Biochemist: The target is a type II toxin-antitoxin system HicA family toxin from Actinomycetes: MPVLVMAPLTSATMGEQWPSLRGRRMRAILERLCGDPVRREGSHCTFRSPKTGELFTFAYHDNREIRGHMVRRILVVDVGLKTEEARREAR

The starting antibody Fv, numbered sequentially along each chain, is: VH: QVQLQESGPGLVAPSQSLSITCTVSGFSLTKYVVNWVRQPPGKGLEWLGMIFEDDDKAYNSALKSRLSISKDNSKSQVFLKMNSLHTDDTARYYCARTRLGGIAYWGQGTTVTVSS VL: DIVLTQSPASLSASVGETVTITCRASGNVYSFFAWYQQKQGKSPQLLVYYADSLEDGVPSRFSGSGSGTQYSLKINSLQPDDFGSYYCQHYNYNRVTFGGGTKLEIK

Computed backbone of the complex, before any changes:
Amino acid sequence: MPVLVMAPLTSATMGEQWPSLRGRRMRAILERLCGDPVRREGSHCTFRSPKTGELFTFAYHDNREIRGHMVRRILVVDVGLKTEEARREAR
Amino acid sequence: QVQLQESGPGLVAPSQSLSITCTVSGFSLTKYVVNWVRQPPGKGLEWLGMIFEDDDKAYNSALKSRLSISKDNSKSQVFLKMNSLHTDDTARYYCARTRLGGIAYWGQGTTVTVSS
Amino acid sequence: DIVLTQSPASLSASVGETVTITCRASGNVYSFFAWYQQKQGKSPQLLVYYADSLEDGVPSRFSGSGSGTQYSLKINSLQPDDFGSYYCQHYNYNRVTFGGGTKLEIK
């Protein structure tokens, strides 16, 4: 029976993952890039996108982990950073 | 179509106050940010401040103590007031609206000369 | 506060030449960066926003580039209508800053 050889994981594959961030870290990044929240209601903060001027809401808890795909979405889509800028911010 | 038009006093004496009205059309002040920018003769552009759709404001820190921006949404007018004028305040004054992070729409500007 | 240092302050060039105007920021301004053209006696006109996006109606011979603290406007194959003044601009949530300007003159 033929042996199935799995390709080894490369550093490029691992390097494409976005890191998870704690809520307090993401809030600090957003406040630096977008200013103070336009509105805060409990754990929800509303910020203005510096790229589009549109409002977006971030649900935040200091110690909760924000998964990598959401980190990317917030920084690239909502805030409007270029992908490389966003990767640098998320390090 | 988006338009902005400035109306100001032309000539003002030093130490007096400047008031300029920006009348806008083709968009609502409840949805867009308006900027004020000036340009002294032969010199570059200087941002003065902006007023947000929710009436929040930001000012050039060097001029903040002398500036006031306000608006009347129902009249589609934005107002710039500057106190304690100097001859260095002689400039063309523009109001302008942002789009996608750039200032895409500019009035024609109004010239204000501060001279005794 | 972010300071923009725009260079050169003036530039002489001939029709058909390619020129580059640069702008250096005193801190990281990300891609929240724009370029404007102003012809004598006229209002400024937006050329480039978001560092490298061309405004509608701007000829493709104009291009913006850069990241971090250094940004450039390139004008390929200068036309007579391109002579005038150029300004870089950074914007964020509560501030707009212009560079000092570059006067582009016909040689």

Structural biologist: All structures and effects on binding here are computed predictions, not measurements.

Biochemist: How does light F32L + light Y93A affect affinity?

Structural biologist: Predicted affinity falls sharply, and the variant has no reliable pose. In the starting design, our reference, light F32 in CDR-L1 rests against target P50, K51 and L81, and light Y93 in CDR-L3 against target C34 and G35. Both rings go at once, so neither loss can be blamed alone.

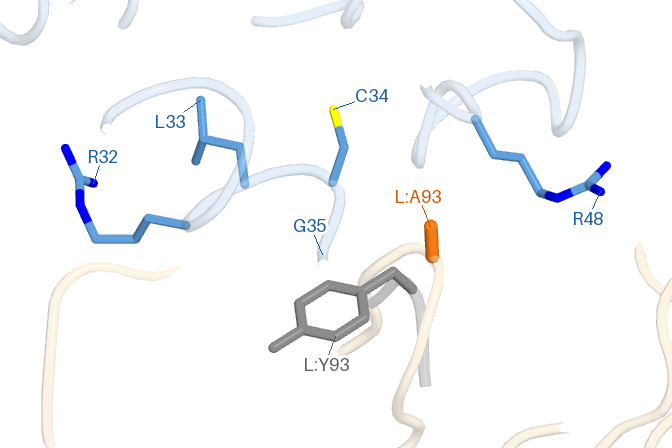
Light Y93A near target C34 and G35, with the old side chain gray, the new one orange and target residues blue. The close-ups each come from a single predicted structure, whose polar contacts are dashed; the text goes by what most predictions agree on, which may be fewer bonds.

Biochemist: Is heavy G101S + light F32L a gain in affinity?

Structural biologist: No, predicted affinity is far lower, again without a dependable pose. Heavy G101 in CDR-H3 only grazes target K51. Both variants so far share light F32L, which casts suspicion on it without isolating it.

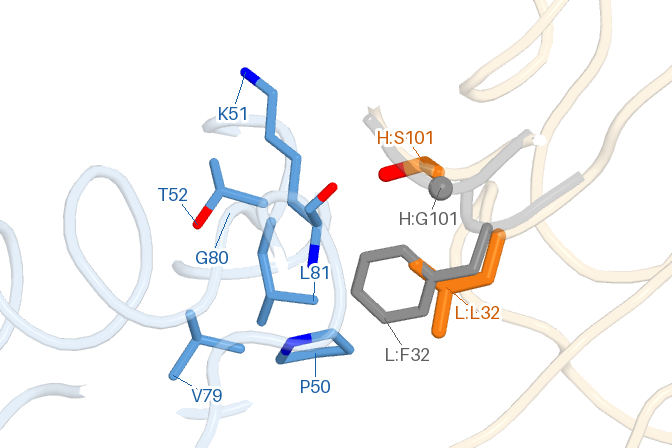
Light F32L + heavy G101S, laid onto the reference pose, near target P50, K51 and L81.

Biochemist: Does heavy G101I + light Y30R give the target a stronger partner?

Structural biologist: No, a much weaker one is predicted, and its placement is uncertain. Light Y30 in CDR-L1 lies against target L33, L81, E85 and E89 and hydrogen-bonds to target R32 and E89. Arginine might suit the glutamates but cover the leucines poorly, and isoleucine could strain CDR-H3.

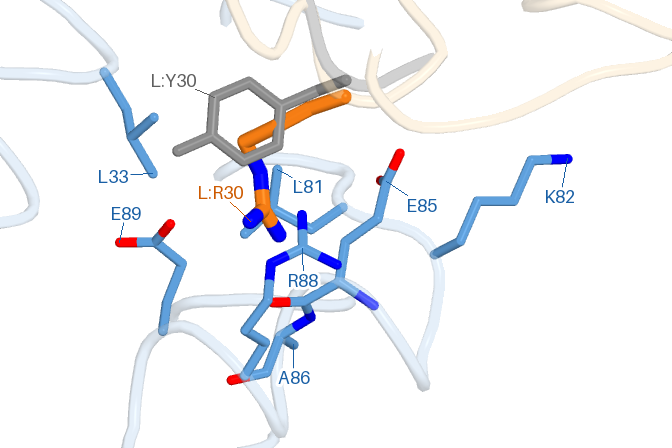
Light Y30R, laid onto the reference pose, near target L33, L81, E85 and E89.

Biochemist: Should I expect light F32M to leave binding intact?

Structural biologist: No, expect a large change for the worse, with no settled pose. This edit stands alone. Methionine is hydrophobic but flexible, so the surface formed by target P50, K51 and L81 probably needs a rigid, flat ring.

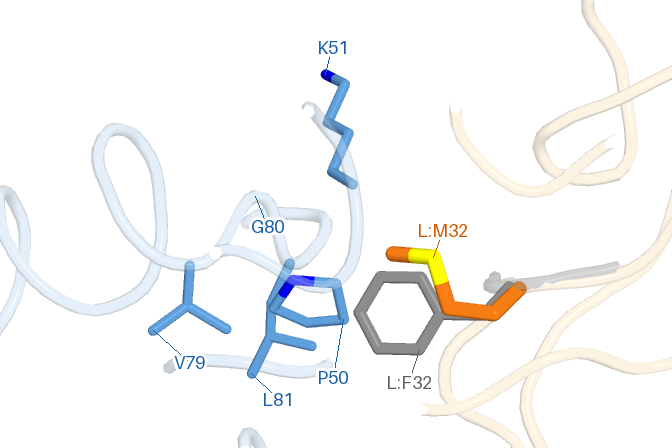
Light F32M near target P50, K51 and L81.

Biochemist: Is binding lost with light Y91R?

Structural biologist: No, predicted binding is about the same. Tyrosine and arginine at this CDR-L3 position both just brush target P50, and light F32 adds a contact with target G80. The reference stays.

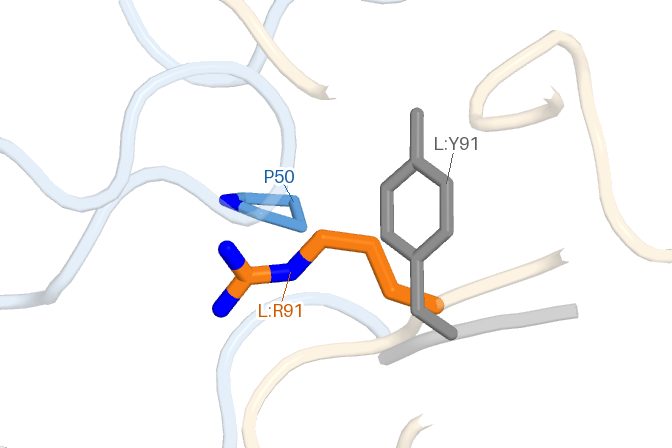
Light Y91R beside target P50.

Biochemist: What would heavy L100E + light Y93F do to binding?

Structural biologist: Probably strengthen it, and this variant becomes the reference. Heavy L100 in CDR-H3 hardly reaches target K51, whereas glutamate lies against it and forms a salt bridge. Light F93 keeps the contacts with target C34 and G35, and heavy D54 gains a salt bridge to target R48. Charge pairing is a plausible reason, but the edits share the credit.

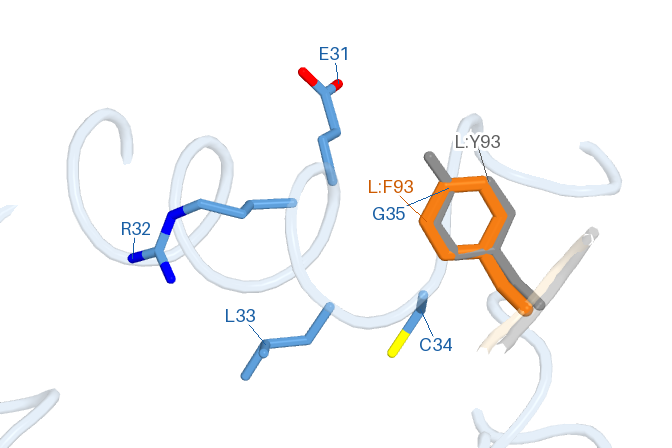
Light Y93F near target L33, C34 and G35.

Biochemist: What is the effect of light N94R?

Structural biologist: Predicted affinity increases, so it joins the reference. The asparagine in CDR-L3 has no steady target contact. The longer arginine reaches target C34 and G35, at the end of a helix, and hydrogen-bonds to the C34 backbone. Light F93 shifts from those residues to target T52 and G53, so the gain may come from covering more surface.

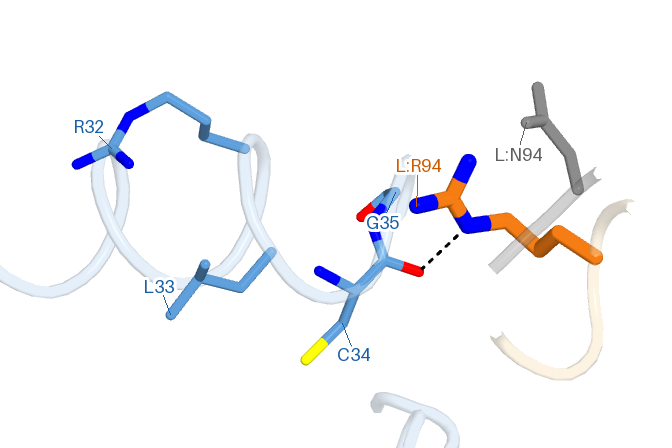
Light N94R near target C34 and G35.

Biochemist: Does light Y50D + light R94Y raise affinity?

Structural biologist: No, predicted affinity drops steeply. Light Y50 in CDR-L2 lies along target K51 and K82 and hydrogen-bonds to the target G80 backbone. Aspartate trades that for salt bridges to both lysines. Light Y94 still meets target C34 and G35 but lacks arginine's hydrogen bond. Exposed salt bridges may be poor compensation, though either edit could be responsible.

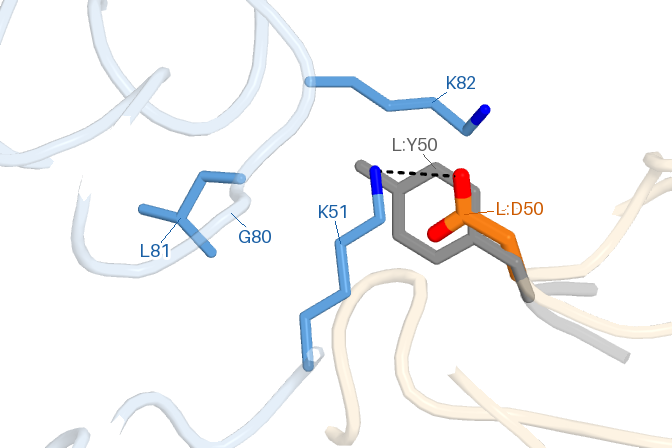
Light Y50D near target K51, G80 and K82.

Biochemist: On the current reference, does light Y91R make a stronger partner?

Structural biologist: No, a far weaker one is predicted, although the edit was neutral earlier. Either side chain still only skims target P50. Light Y50 gains contact with target G80, but light F93 leaves target T52 and G53 and returns to C34. Perhaps arginine disturbs the CDR-L3 arrangement that came with light R94.

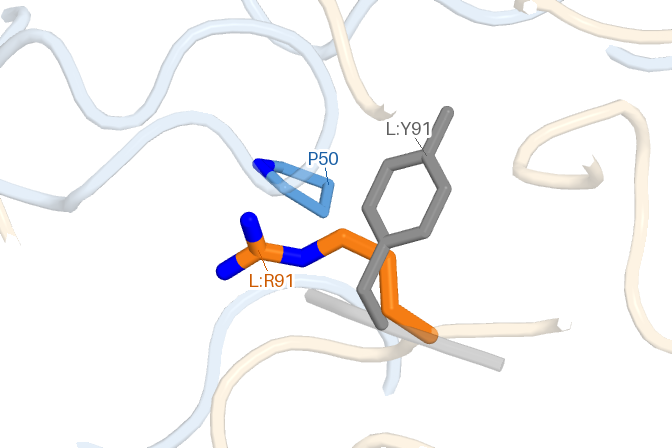
Light Y91R beside target P50.

Biochemist: Would light Y30M + light F93E change binding?

Structural biologist: Yes, much for the worse in the prediction, which finds no trustworthy pose. Light position 30 loses its ring against target L33 and L81, and a charge replaces the ring lying along target P50 through G53. Either could be costly.

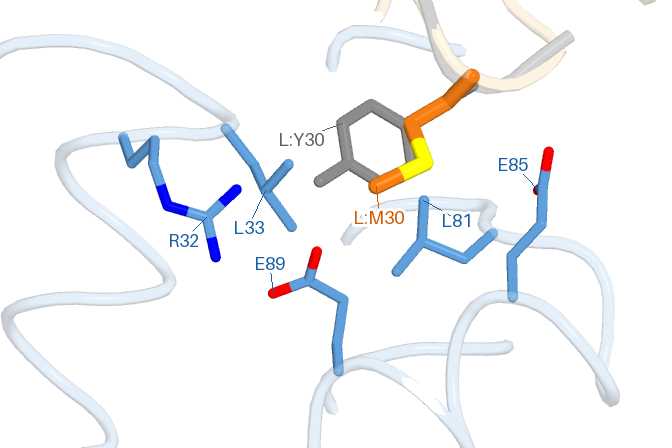
Light Y30M near target L33, L81, E85 and E89.

Biochemist: Do we lose binding with light Y30F?

Structural biologist: No, predicted binding improves, and this is the new reference. The hydrogen bonds to target R32 and E89 go with the hydroxyl, while the ring stays against target L33, L81, E85 and E89. Light Y50 gains a backbone hydrogen bond to target K82, and light S31 loses its own to target E85. The ring seems to be what counts, perhaps seating better without the hydroxyl.

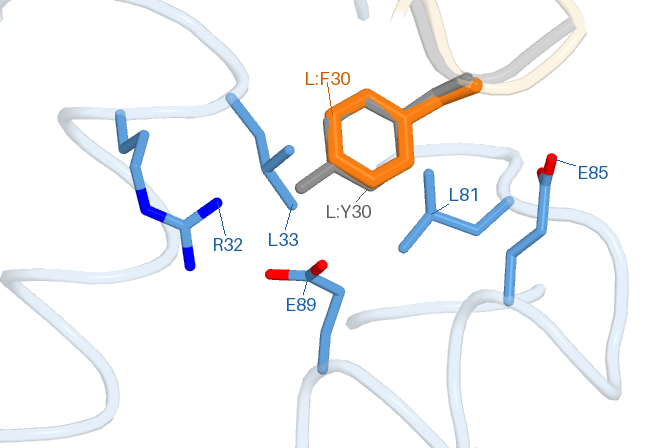
Light Y30F near target R32, L33, L81 and E89.

Biochemist: What do you expect from heavy G101K?

Structural biologist: Probably much weaker binding. Lysine, like glycine, scarcely touches target K51, and light S31 regains its backbone bond to target E85, so the contacts don't explain it. The loop may need glycine's flexibility, which would also fit the serine and isoleucine variants.

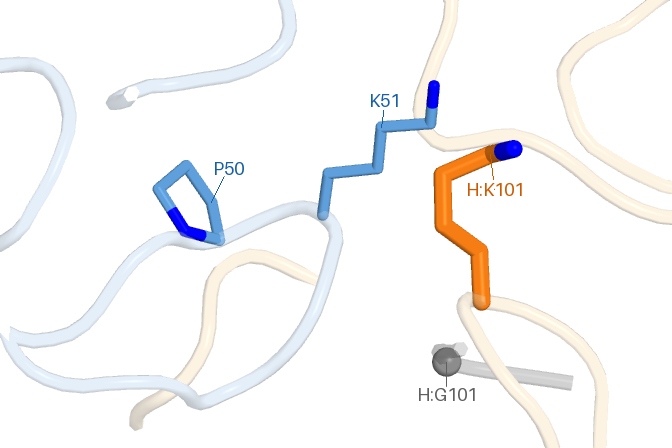
Heavy G101K near target P50 and K51.

Biochemist: How does affinity respond to light Y50K + light R94K?

Structural biologist: The predicted decrease is large, and no pose is convincing. Lysine at light 50 would replace a ring with positive charge beside target K51 and K82, while lysine at light 94 lacks arginine's flat tip for target C34 and G35. Their effects can't be separated.

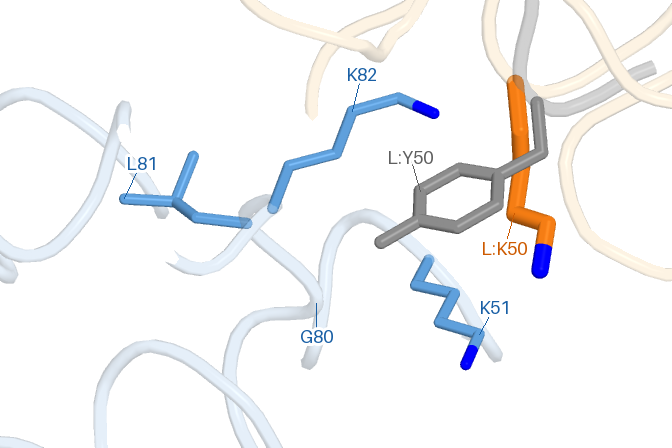
Light Y50K near target K51, G80 and K82.

Biochemist: Is heavy F52V + light F32V an improvement?

Structural biologist: No, predicted affinity is greatly reduced, with the pose unresolved. Heavy F52 in CDR-H2 rests on target R48, and light F32 on target P50, K51, G80 and L81. Valine is probably too short for either job, but this doesn't isolate heavy F52.

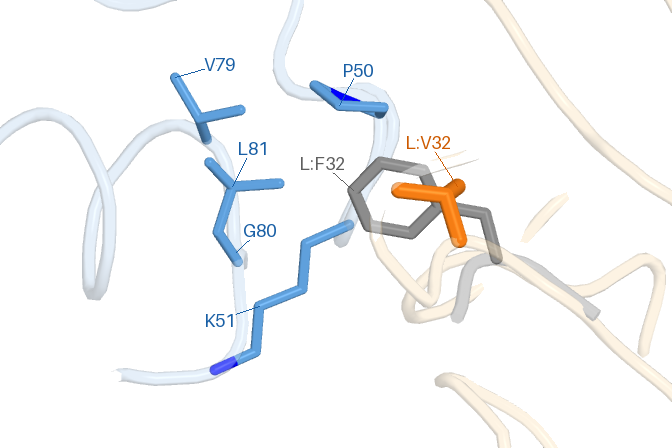
Light F32V near target P50, K51, G80 and L81.

Biochemist: Is light F32W a stronger partner for the target?

Structural biologist: No, it is predicted to be far weaker. Tryptophan keeps target P50, K51 and L81, reaches V79 and hydrogen-bonds to the G80 backbone. Other hydrogen bonds appear nearby, but light F93 loses target K51, T52 and G53. The larger ring may dislodge its neighbor, so the site seems to select for size and shape.

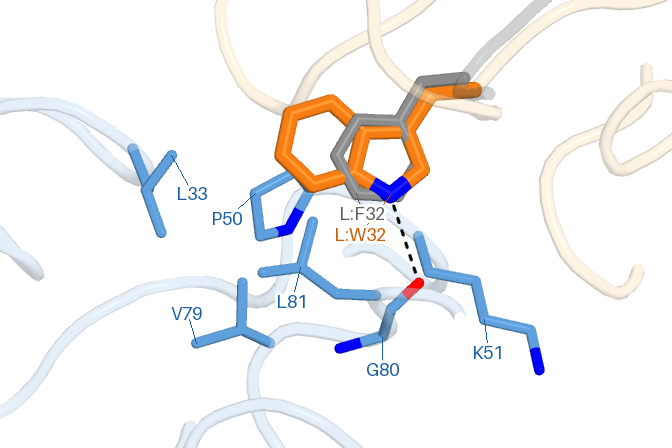
Light F32W near target P50, K51, V79, G80 and L81.

Biochemist: Does heavy E100W leave binding intact?

Structural biologist: No, predicted binding gets much worse. In this reference the glutamate only grazes target K51 and T52, as does tryptophan. Light S31 regains its backbone bond to target E85, but light Y50 loses its own to target K82, and light F93 loses target K51. Added bulk or the loss of negative charge near that lysine may be responsible.

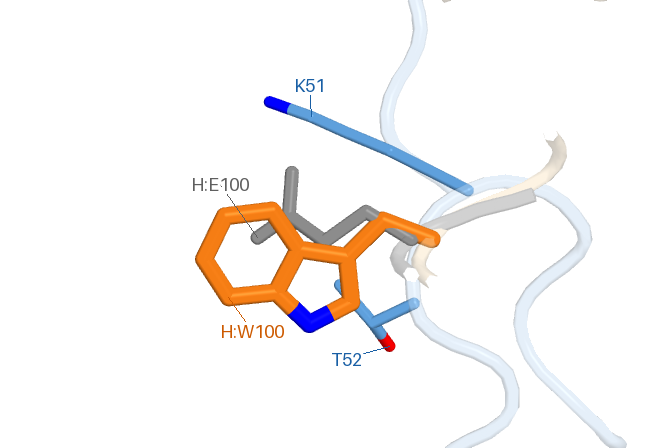
Heavy E100W near target K51 and T52.

Biochemist: Is binding lost with light F30I + light S31N?

Structural biologist: Yes, predicted binding declines heavily, and the pose is unreliable. Isoleucine removes the ring from target L33 and L81, while asparagine replaces a small serine that touches target K82 and hydrogen-bonds to target E85. Either might spoil the fit of CDR-L1.

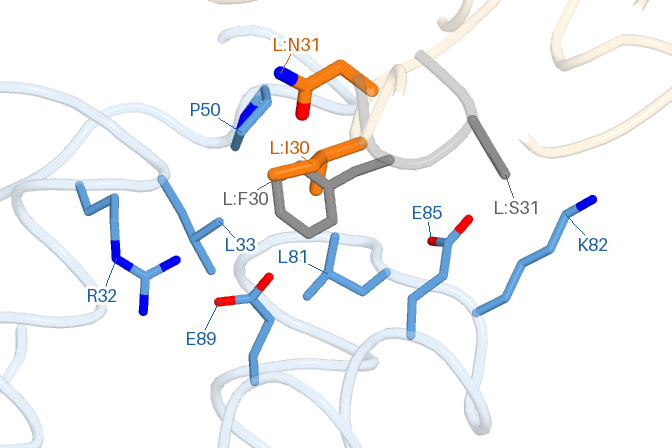
Light F30I + light S31N near target L33, L81, K82 and E85.

Biochemist: Which design is best overall?

Structural biologist: The one carrying heavy L100E + light Y30F + light Y93F + light N94R. It is predicted to bind far better than the start, with a confident interface: VH: QVQLQESGPGLVAPSQSLSITCTVSGFSLTKYVVNWVRQPPGKGLEWLGMIFEDDDKAYNSALKSRLSISKDNSKSQVFLKMNSLHTDDTARYYCARTREGGIAYWGQGTTVTVSS VL: DIVLTQSPASLSASVGETVTITCRASGNVFSFFAWYQQKQGKSPQLLVYYADSLEDGVPSRFSGSGSGTQYSLKINSLQPDDFGSYYCQHYNFRRVTFGGGTKLEIK

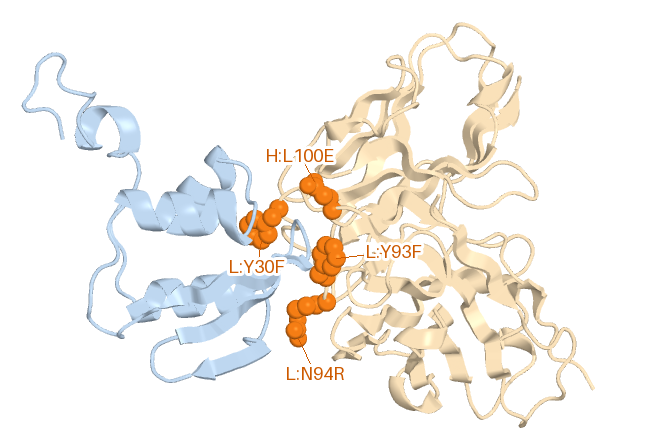
The final complex, with the target pale blue, the binder pale orange and side chains that differ from the start as orange spheres.

Biochemist: What does this target want from a binder?

Structural biologist: The predictions favor an interface carried mostly by light-chain rings: F30 against target L33 and L81, F32 against target P50, K51, G80 and L81, Y50 along target K51 and K82, and F93 over target P50 through G53. Light R94 extends the contact to target C34 and G35, and light S31 hydrogen-bonds to target E85.

Acidic residues complement the target's positive charges, with light D52 at target K82, heavy E100 near target K51, and heavy E53 and D54 at target R48, alongside heavy F52.

The predictions argue against methionine or tryptophan at light 32, lysine at heavy 101, tryptophan at heavy 100, and arginine at light 91 in the improved design. Non-aromatic replacements at light 30, 50 and 93 also fare badly, though only in paired edits. Well-fitted rings appear to matter more here than extra hydrogen bonds.